# Tuning a nanobody against an ethanolamine utilization protein

The target was an ethanolamine utilization protein from the fungal group Hypocreomycetidae, or possibly one domain of it. The site spanned several strands and loops, mixing acidic side chains, exposed backbone and hydrophobic patches.

Target sequence: MPFTHKSQAVSKNQPAMDGSTNAFGGDVVSTSDVGSSNPISAGFFRIEKGEPCVFTYEFDEAKYFTEGQCQVEDETGAKVVAKAGDVMLFTKGSTISFSTDTYALAFFCDQRAKL

Starting nanobody, numbered sequentially along the chain: DVQLVESGGGLVQAGGSLRLSCAASGFTLGSIRNYWGRQAPGKGREWVSDIWGKANVKYYASSVKGRFTISRDNAKNTLYLQMNNLKPEDTALYYCVKVTQVHPFSQEKVWGQGTQVTVSS

Predicted structure:
Amino acid sequence: MPFTHKSQAVSKNQPAMDGSTNAFGGDVVSTSDVGSSNPISAGFFRIEKGEPCVFTYEFDEAKYFTEGQCQVEDETGAKVVAKAGDVMLFTKGSTISFSTDTYALAFFCDQRAKL
Amino acid sequence: DVQLVESGGGLVQAGGSLRLSCAASGFTLGSIRNYWGRQAPGKGREWVSDIWGKANVKYYASSVKGRFTISRDNAKNTLYLQMNNLKPEDTALYYCVKVTQVHPFSQEKVWGQGTQVTVSS
Repeated sequence: MPFTHKSQAVSKNQPAMDGSTNAFGGDVVSTSDVGSSNPISAGFFRIEKGEPCVFTYEFDEAKYFTEGQCQVEDETGAKVVAKAGDVMLFTKGSTISFSTDTYALAFFCDQRAKL
Repeated sequence: DVQLVESGGGLVQAGGSLRLSCAASGFTLGSIRNYWGRQAPGKGREWVSDIWGKANVKYYASSVKGRFTISRDNAKNTLYLQMNNLKPEDTALYYCVKVTQVHPFSQEKVWGQGTQVTVSS
């Protein structure tokens, strides 16, 4: 299984997150599907105006923001506005808030089994 | 036996103020995410204001920003919403919500019973 290809994945893979009215995301590809002992799972995250998406990481994640803008704030109150072209890294044990006045779209890669 | 009990609602004239309280039991407020939501007659539930983390990071819906202030008192295990310059469109059942992360794409929410706020013109 040398590679997996998912054409046009961003337009088809933004399911609503359970318990949210304004956040969308899901895995698109994962090395869980080929039996990796240290899997990665990658997909898309979209957030619209509304309640913040607050998340505590039990794994490392890289995010690449492809569209819009997103306020990203940690539990100490430190924050940035991530924009298209920005990369962010979130480490296991951190709690992060994502929010926006418009929308944001990001590709993520997580060190975890698929969900 | 997680419980959230709201109080402090009532009838108030436009431009007035109310302070809502949410007494929590069965868990400690200061370590998790909590928010105030509301439901106006004939409408769906609307997120209003959020507080989380050890630094009490706070967020507000655009319709209430600058007028409402969320806070919590960890010694009393109580969440508050100070509502100033109230408008008739703020009329709703207000409830507090405990949020628990289940996995990256799923959250569990526990709602209180709510306290009615009615703003007369």

Initially, the binder's CDR1 loop reached target Glu51, CDR2 lay against target Glu73 through Thr76, and CDR3 stretched between target Asp18 and Leu115. Structures and outcomes were computed rather than measured, with each change judged by how a structure prediction model scored the interface. Every variant was built on and compared with the best design so far, called the reference.

## 1. Positions 104, 105 and 109

With leucine in place of Pro104, lysine in place of Phe105 and asparagine in place of Lys109, the variant ranked far lower. It could not be placed reliably on the target. The phenylalanine had nestled among target Met17, Phe108 and Leu115, probably poor surroundings for a charge, while the original lysine had paired with target Glu51.

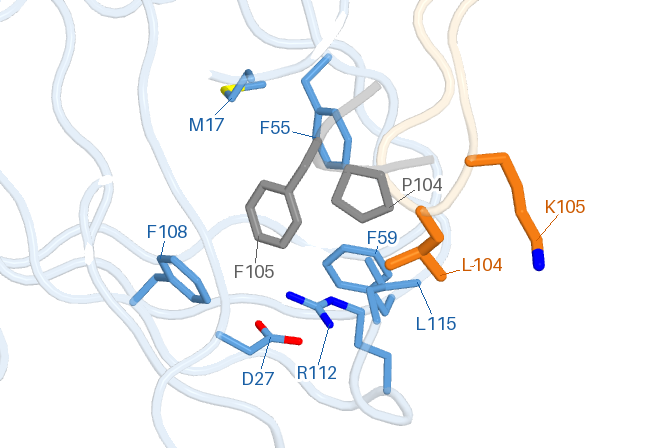
Leucine in place of Pro104 and lysine in place of Phe105, overlaid on the reference pose, with old side chains gray, new ones orange and target residues, including Met17, Phe55 and Leu115, blue. In every panel, a dashed line is a polar contact in that particular model; the text goes by what most predictions agree on, which may be fewer bonds.

## 2. Positions 52, 101 and 105

Asparagine in place of Trp52, serine in place of Gln101 and arginine in place of Phe105 were predicted to be very harmful together. No dependable arrangement emerged. The tryptophan had covered a broad patch including target Val54, Thr95 and Ser97, so losing both rings plausibly removed much of the packing.

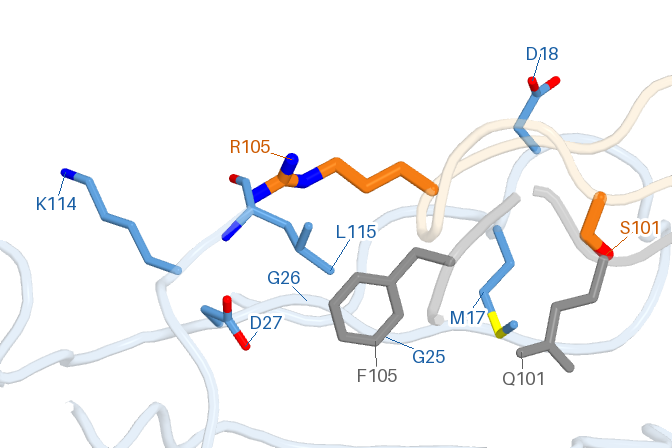
Arginine in place of Phe105 and serine in place of Gln101, overlaid on the reference pose near target Met17, Asp27 and Leu115.

## 3. Positions 55 and 103

Asparagine in place of both Ala55 and His103 ranked higher and became the reference. Binder Asn55 hydrogen-bonded to the backbone of target Glu75, and the backbone of binder Lys54 gained a bond to that glutamate. Binder Asn103 still touched target Leu115. The polar gains may have outweighed a bond lost between binder Gln107 and target Val54.

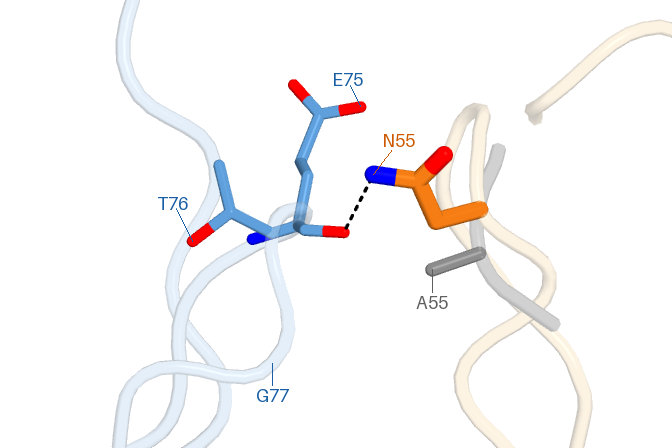
Asparagine in place of Ala55, beside target Glu75 and Thr76.

## 4. Positions 33, 53 and 104

Valine in place of Arg33, lysine in place of Gly53 and alanine in place of Pro104 were expected to give a much weaker binder. Its placement was uncertain. Valine could not reproduce the arginine's salt bridge with target Glu51, and alanine offered target Phe55 and Phe59 less surface than proline; either might have mattered.

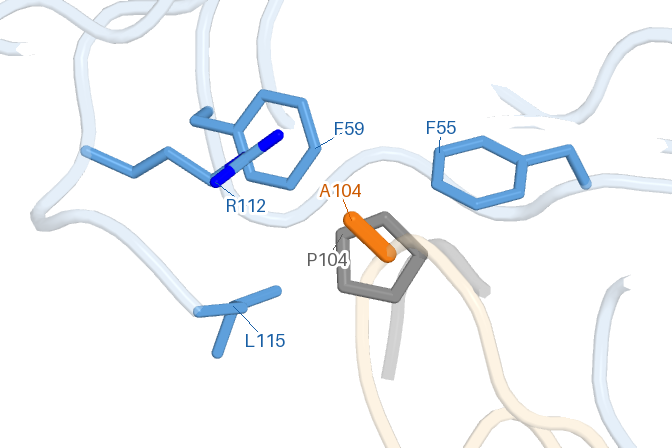
Alanine in place of Pro104, near target Phe55 and Phe59.

## 5. Positions 105 and 107

A variant with isoleucine in place of Phe105 and leucine in place of Gln107 was far inferior by the score. Both original residues had made backbone hydrogen bonds with target Asp18. The new complex was too uncertain to interpret, but hydrophobic character alone apparently did not suffice here.

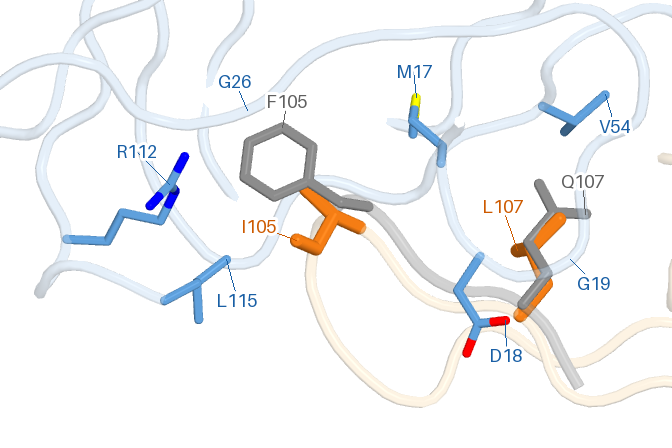
Isoleucine in place of Phe105 and leucine in place of Gln107, near target Met17 and Asp18.

## 6. Positions 57 and 101

Arginine in place of Val57, with threonine in place of Gln101, ranked much lower. The arginine formed a salt bridge with target Glu73, where valine had only rested. The threonine kept contact with target Phe55 but lost the glutamine's hydrogen bond to the backbone of target Thr56. An added charge pair thus guaranteed no improvement.

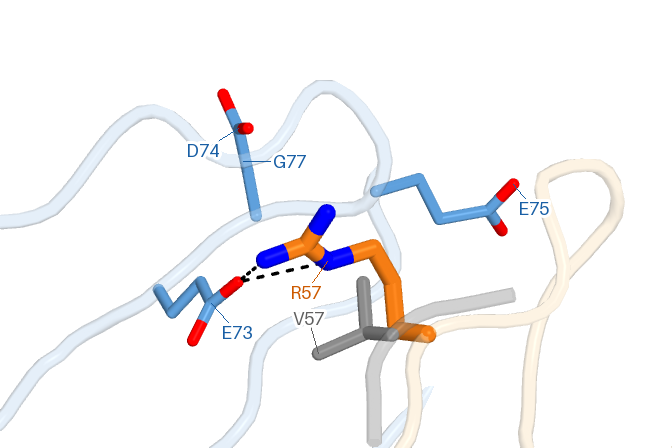
Arginine in place of Val57, beside target Glu73 and Glu75.

## 7. Positions 53 and 103

Tyrosine in place of Gly53 and leucine in place of Asn103 were jointly predicted to be harmful. Neither new side chain engaged the target consistently, whereas the asparagine had touched target Leu115. Despite some extra packing elsewhere, binder Lys54 also lost its bond to target Glu75, perhaps because its loop shifted.

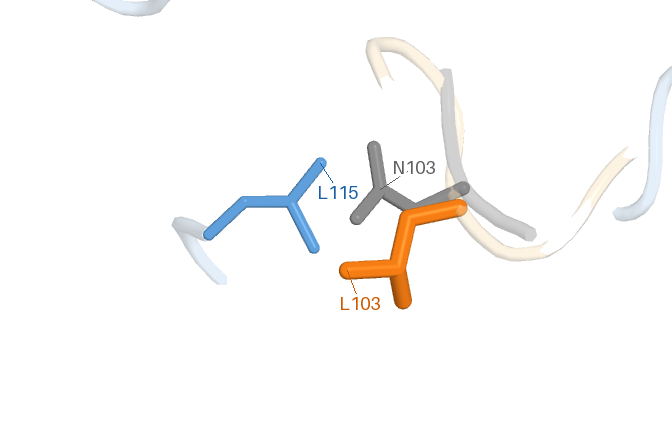
Leucine in place of Asn103, with target Leu115.

## 8. Position 107

With phenylalanine in place of Gln107, the variant was expected to be a stronger binder and became the reference. The backbone hydrogen bond to target Asp18 survived, and the ring added contacts with target Met17, Gly19 and Cys53. This lone change probably helped by covering largely nonpolar surface that glutamine had left unused.

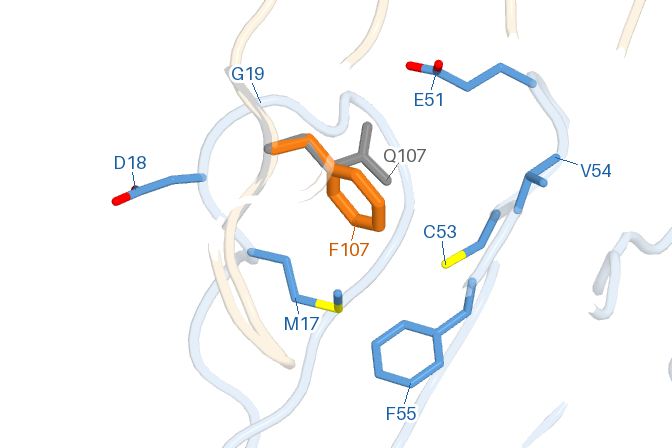
Phenylalanine in place of Gln107, among target Met17, Gly19 and Cys53.

## 9. Position 33

Leucine in place of Arg33 was predicted to be very harmful. It still leaned on target Val54, but the salt bridge to target Glu51 and the hydrogen bond to the backbone of target Pro52 vanished. Packing alone appeared to be a poor substitute for these polar links.

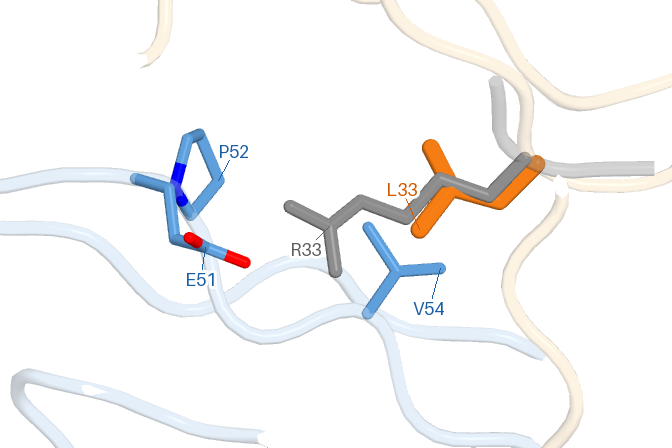
Leucine in place of Arg33, near target Glu51, Pro52 and Val54.

## 10. Positions 33, 35 and 101

Lysine in place of both Arg33 and Tyr35, plus isoleucine in place of Gln101, ranked far lower. Both new lysines paired with target Glu51, but binder Lys109 lost its own salt bridge there, and binder Asp50 sat near that like charge. Charge crowding may have hurt, as may the isoleucine's lack of a hydrogen bond to target Thr56.

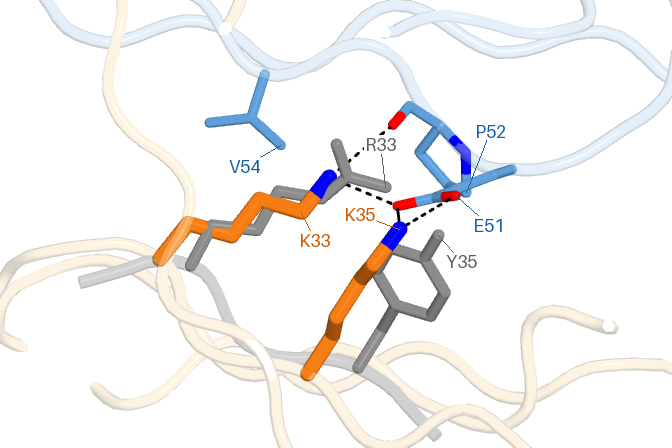
Lysine in place of Arg33 and Tyr35, around target Glu51 and Pro52.

## 11. Positions 57 and 107

Isoleucine in place of Val57, combined with glutamine in place of Phe107, was inferior by the score. The isoleucine reached target Glu75 as well as Glu73, but the ring's contacts with target Met17, Gly19 and Cys53 disappeared. Reversing the gain of variant 8 was the likelier cause.

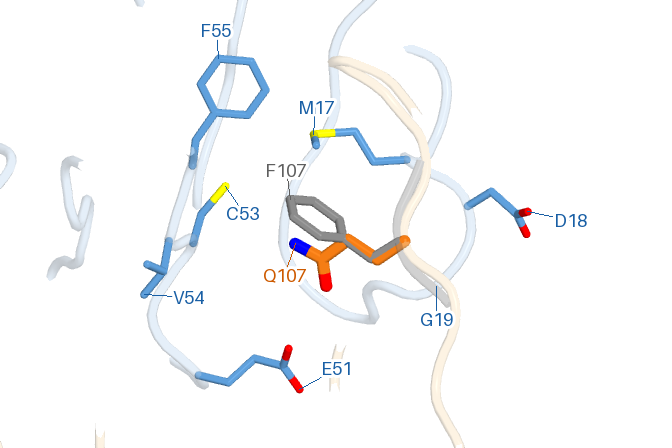
Glutamine in place of Phe107, near target Met17, Gly19 and Cys53.

## 12. Positions 32, 57 and 104

With valine in place of Ile32, isoleucine in place of Val57 and serine in place of Pro104, the variant was superior by the score and became the reference. The serine gave up some of the proline's packing but stayed against target Phe55 and hydrogen-bonded to target Arg112. Binder Ile57 again reached target Glu75, while binder Val32 made no lasting contact. No single change could be credited.

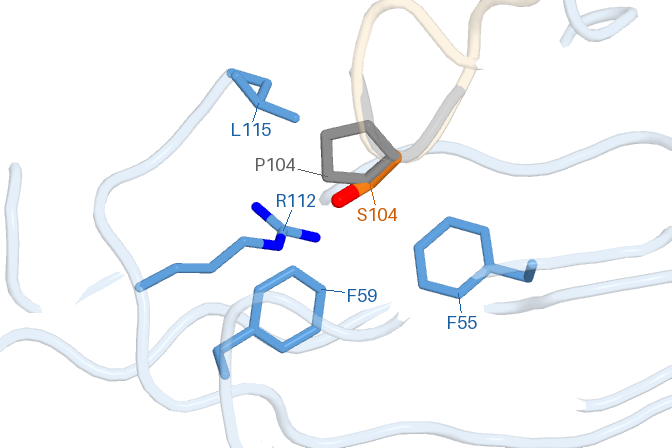
Serine in place of Pro104, beside target Phe55 and Arg112.

## 13. Positions 53, 59 and 101

Methionine in place of Gly53, arginine in place of Tyr59 and histidine in place of Gln101 were expected to make a far weaker binder. The arginine replaced the tyrosine's hydrogen bond to target Glu73 with a salt bridge, but binder Ile57 lost touch with that glutamate. The methionine found no stable partner, and the histidine lacked the bond to target Thr56. The losses seemingly outweighed the gains.

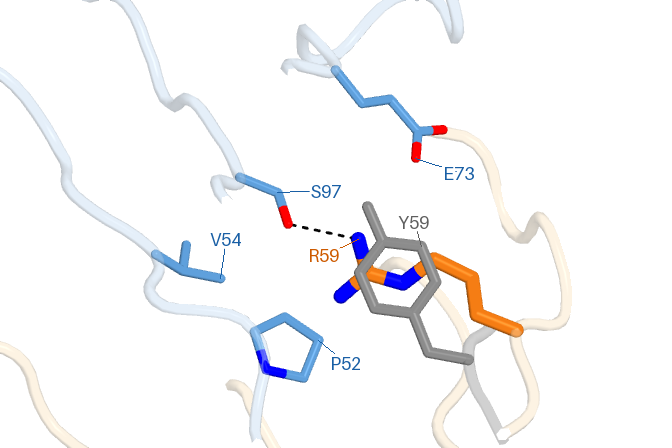
Arginine in place of Tyr59, near target Pro52, Glu73 and Ser97.

## 14. Positions 55, 101 and 105

A variant carrying glycine in place of Asn55, threonine in place of Gln101 and tyrosine in place of Phe105 ranked much lower. The glycine lost the bond to target Glu75, and binder Ser104 left target Phe55. Yet the tyrosine added hydrogen bonds to target Asp27 and Arg112, and this time threonine kept the bond to target Thr56. The contacts did not readily explain so large a drop.

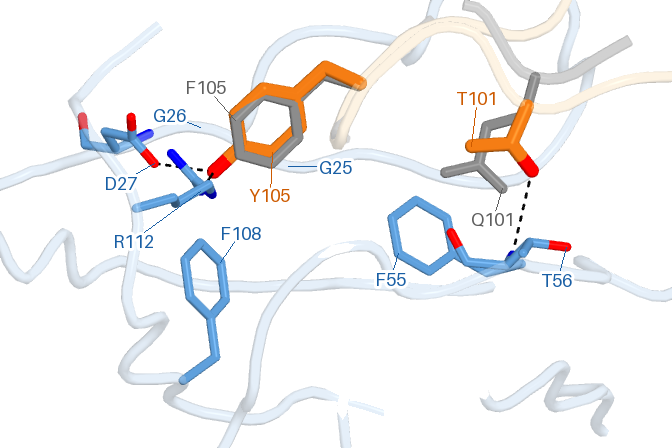
Tyrosine in place of Phe105 and threonine in place of Gln101, near target Asp27, Thr56 and Arg112.

## 15. Position 105

Threonine in place of Phe105 was predicted to be harmful. It retained the backbone bond to target Asp18 and contact with target Leu115, but no longer reached target Met17, Gly25 through Asp27, Phe108 or Arg112. The small side chain probably left this pocket underfilled.

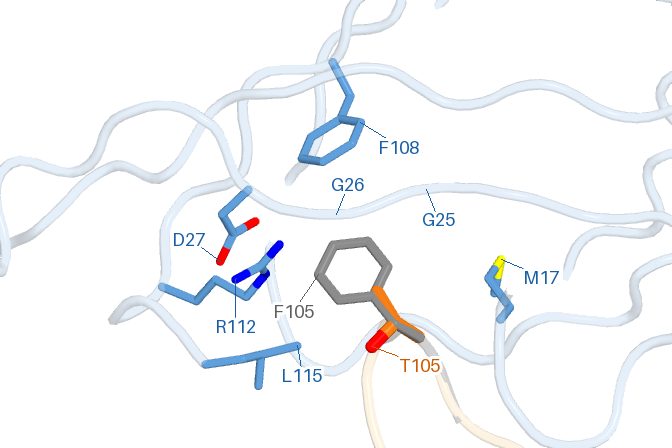
Threonine in place of Phe105, with target Met17, Phe108 and Leu115.

## 16. Positions 33, 52 and 101

Asparagine in place of Arg33, alanine in place of Trp52 and tyrosine in place of Gln101 proved far inferior by the score. The model settled on no trustworthy complex. Removing both the charge facing target Glu51 and the broad ring over target Val54 and Thr95 likely contributed.

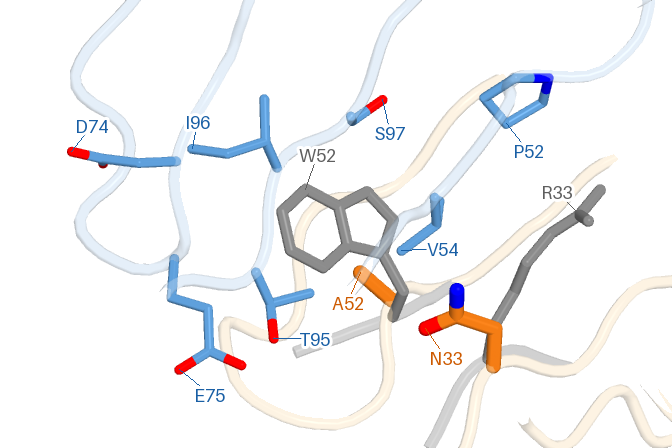
Alanine in place of Trp52 and asparagine in place of Arg33, overlaid on the reference pose near target Pro52, Val54 and Thr95.

## What this target wants from a binder

The best design was variant 12, which ranked far higher than the start. It had accumulated Val32, Asn55, Ile57, Asn103, Ser104 and Phe107.

Final sequence: DVQLVESGGGLVQAGGSLRLSCAASGFTLGSVRNYWGRQAPGKGREWVSDIWGKNNIKYYASSVKGRFTISRDNAKNTLYLQMNNLKPEDTALYYCVKVTQVNSFSFEKVWGQGTQVTVSS

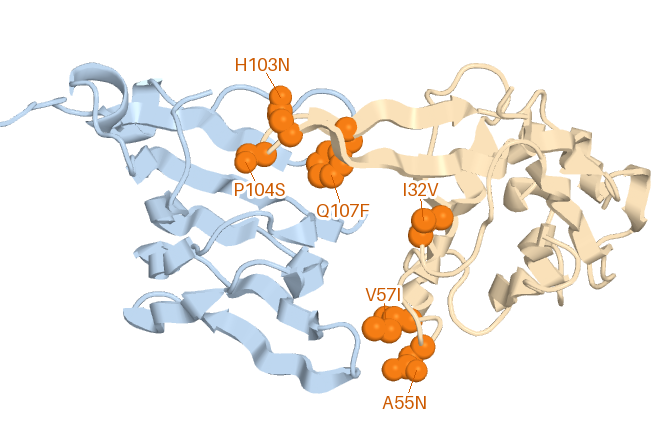
The whole final complex, with the target pale blue, the binder pale orange and side chains that differ from the start as orange spheres.

Single changes gave the clearest lessons. The predictions favored arginine at binder position 33, pairing with target Glu51, and phenylalanine at binder positions 105 and 107, covering the surface around target Met17 while their backbones bonded to target Asp18.

Evidence elsewhere came from combined changes and was less direct. The favored binder kept the broad ring of Trp52, Tyr59 against target Glu73 and Ser97, Gln101 along target Phe55 and Thr56, and Lys109 by target Glu51. Small polar side chains at binder positions 55 and 104 supplied hydrogen bonds to target Glu75 and Arg112.

The predictions argued against making binder position 33 nonpolar or shrinking the ring at 105. More tentatively, they discouraged replacing binder Gln101, enlarging binder Gly53, or adding positive charges merely because the target had an acidic residue nearby.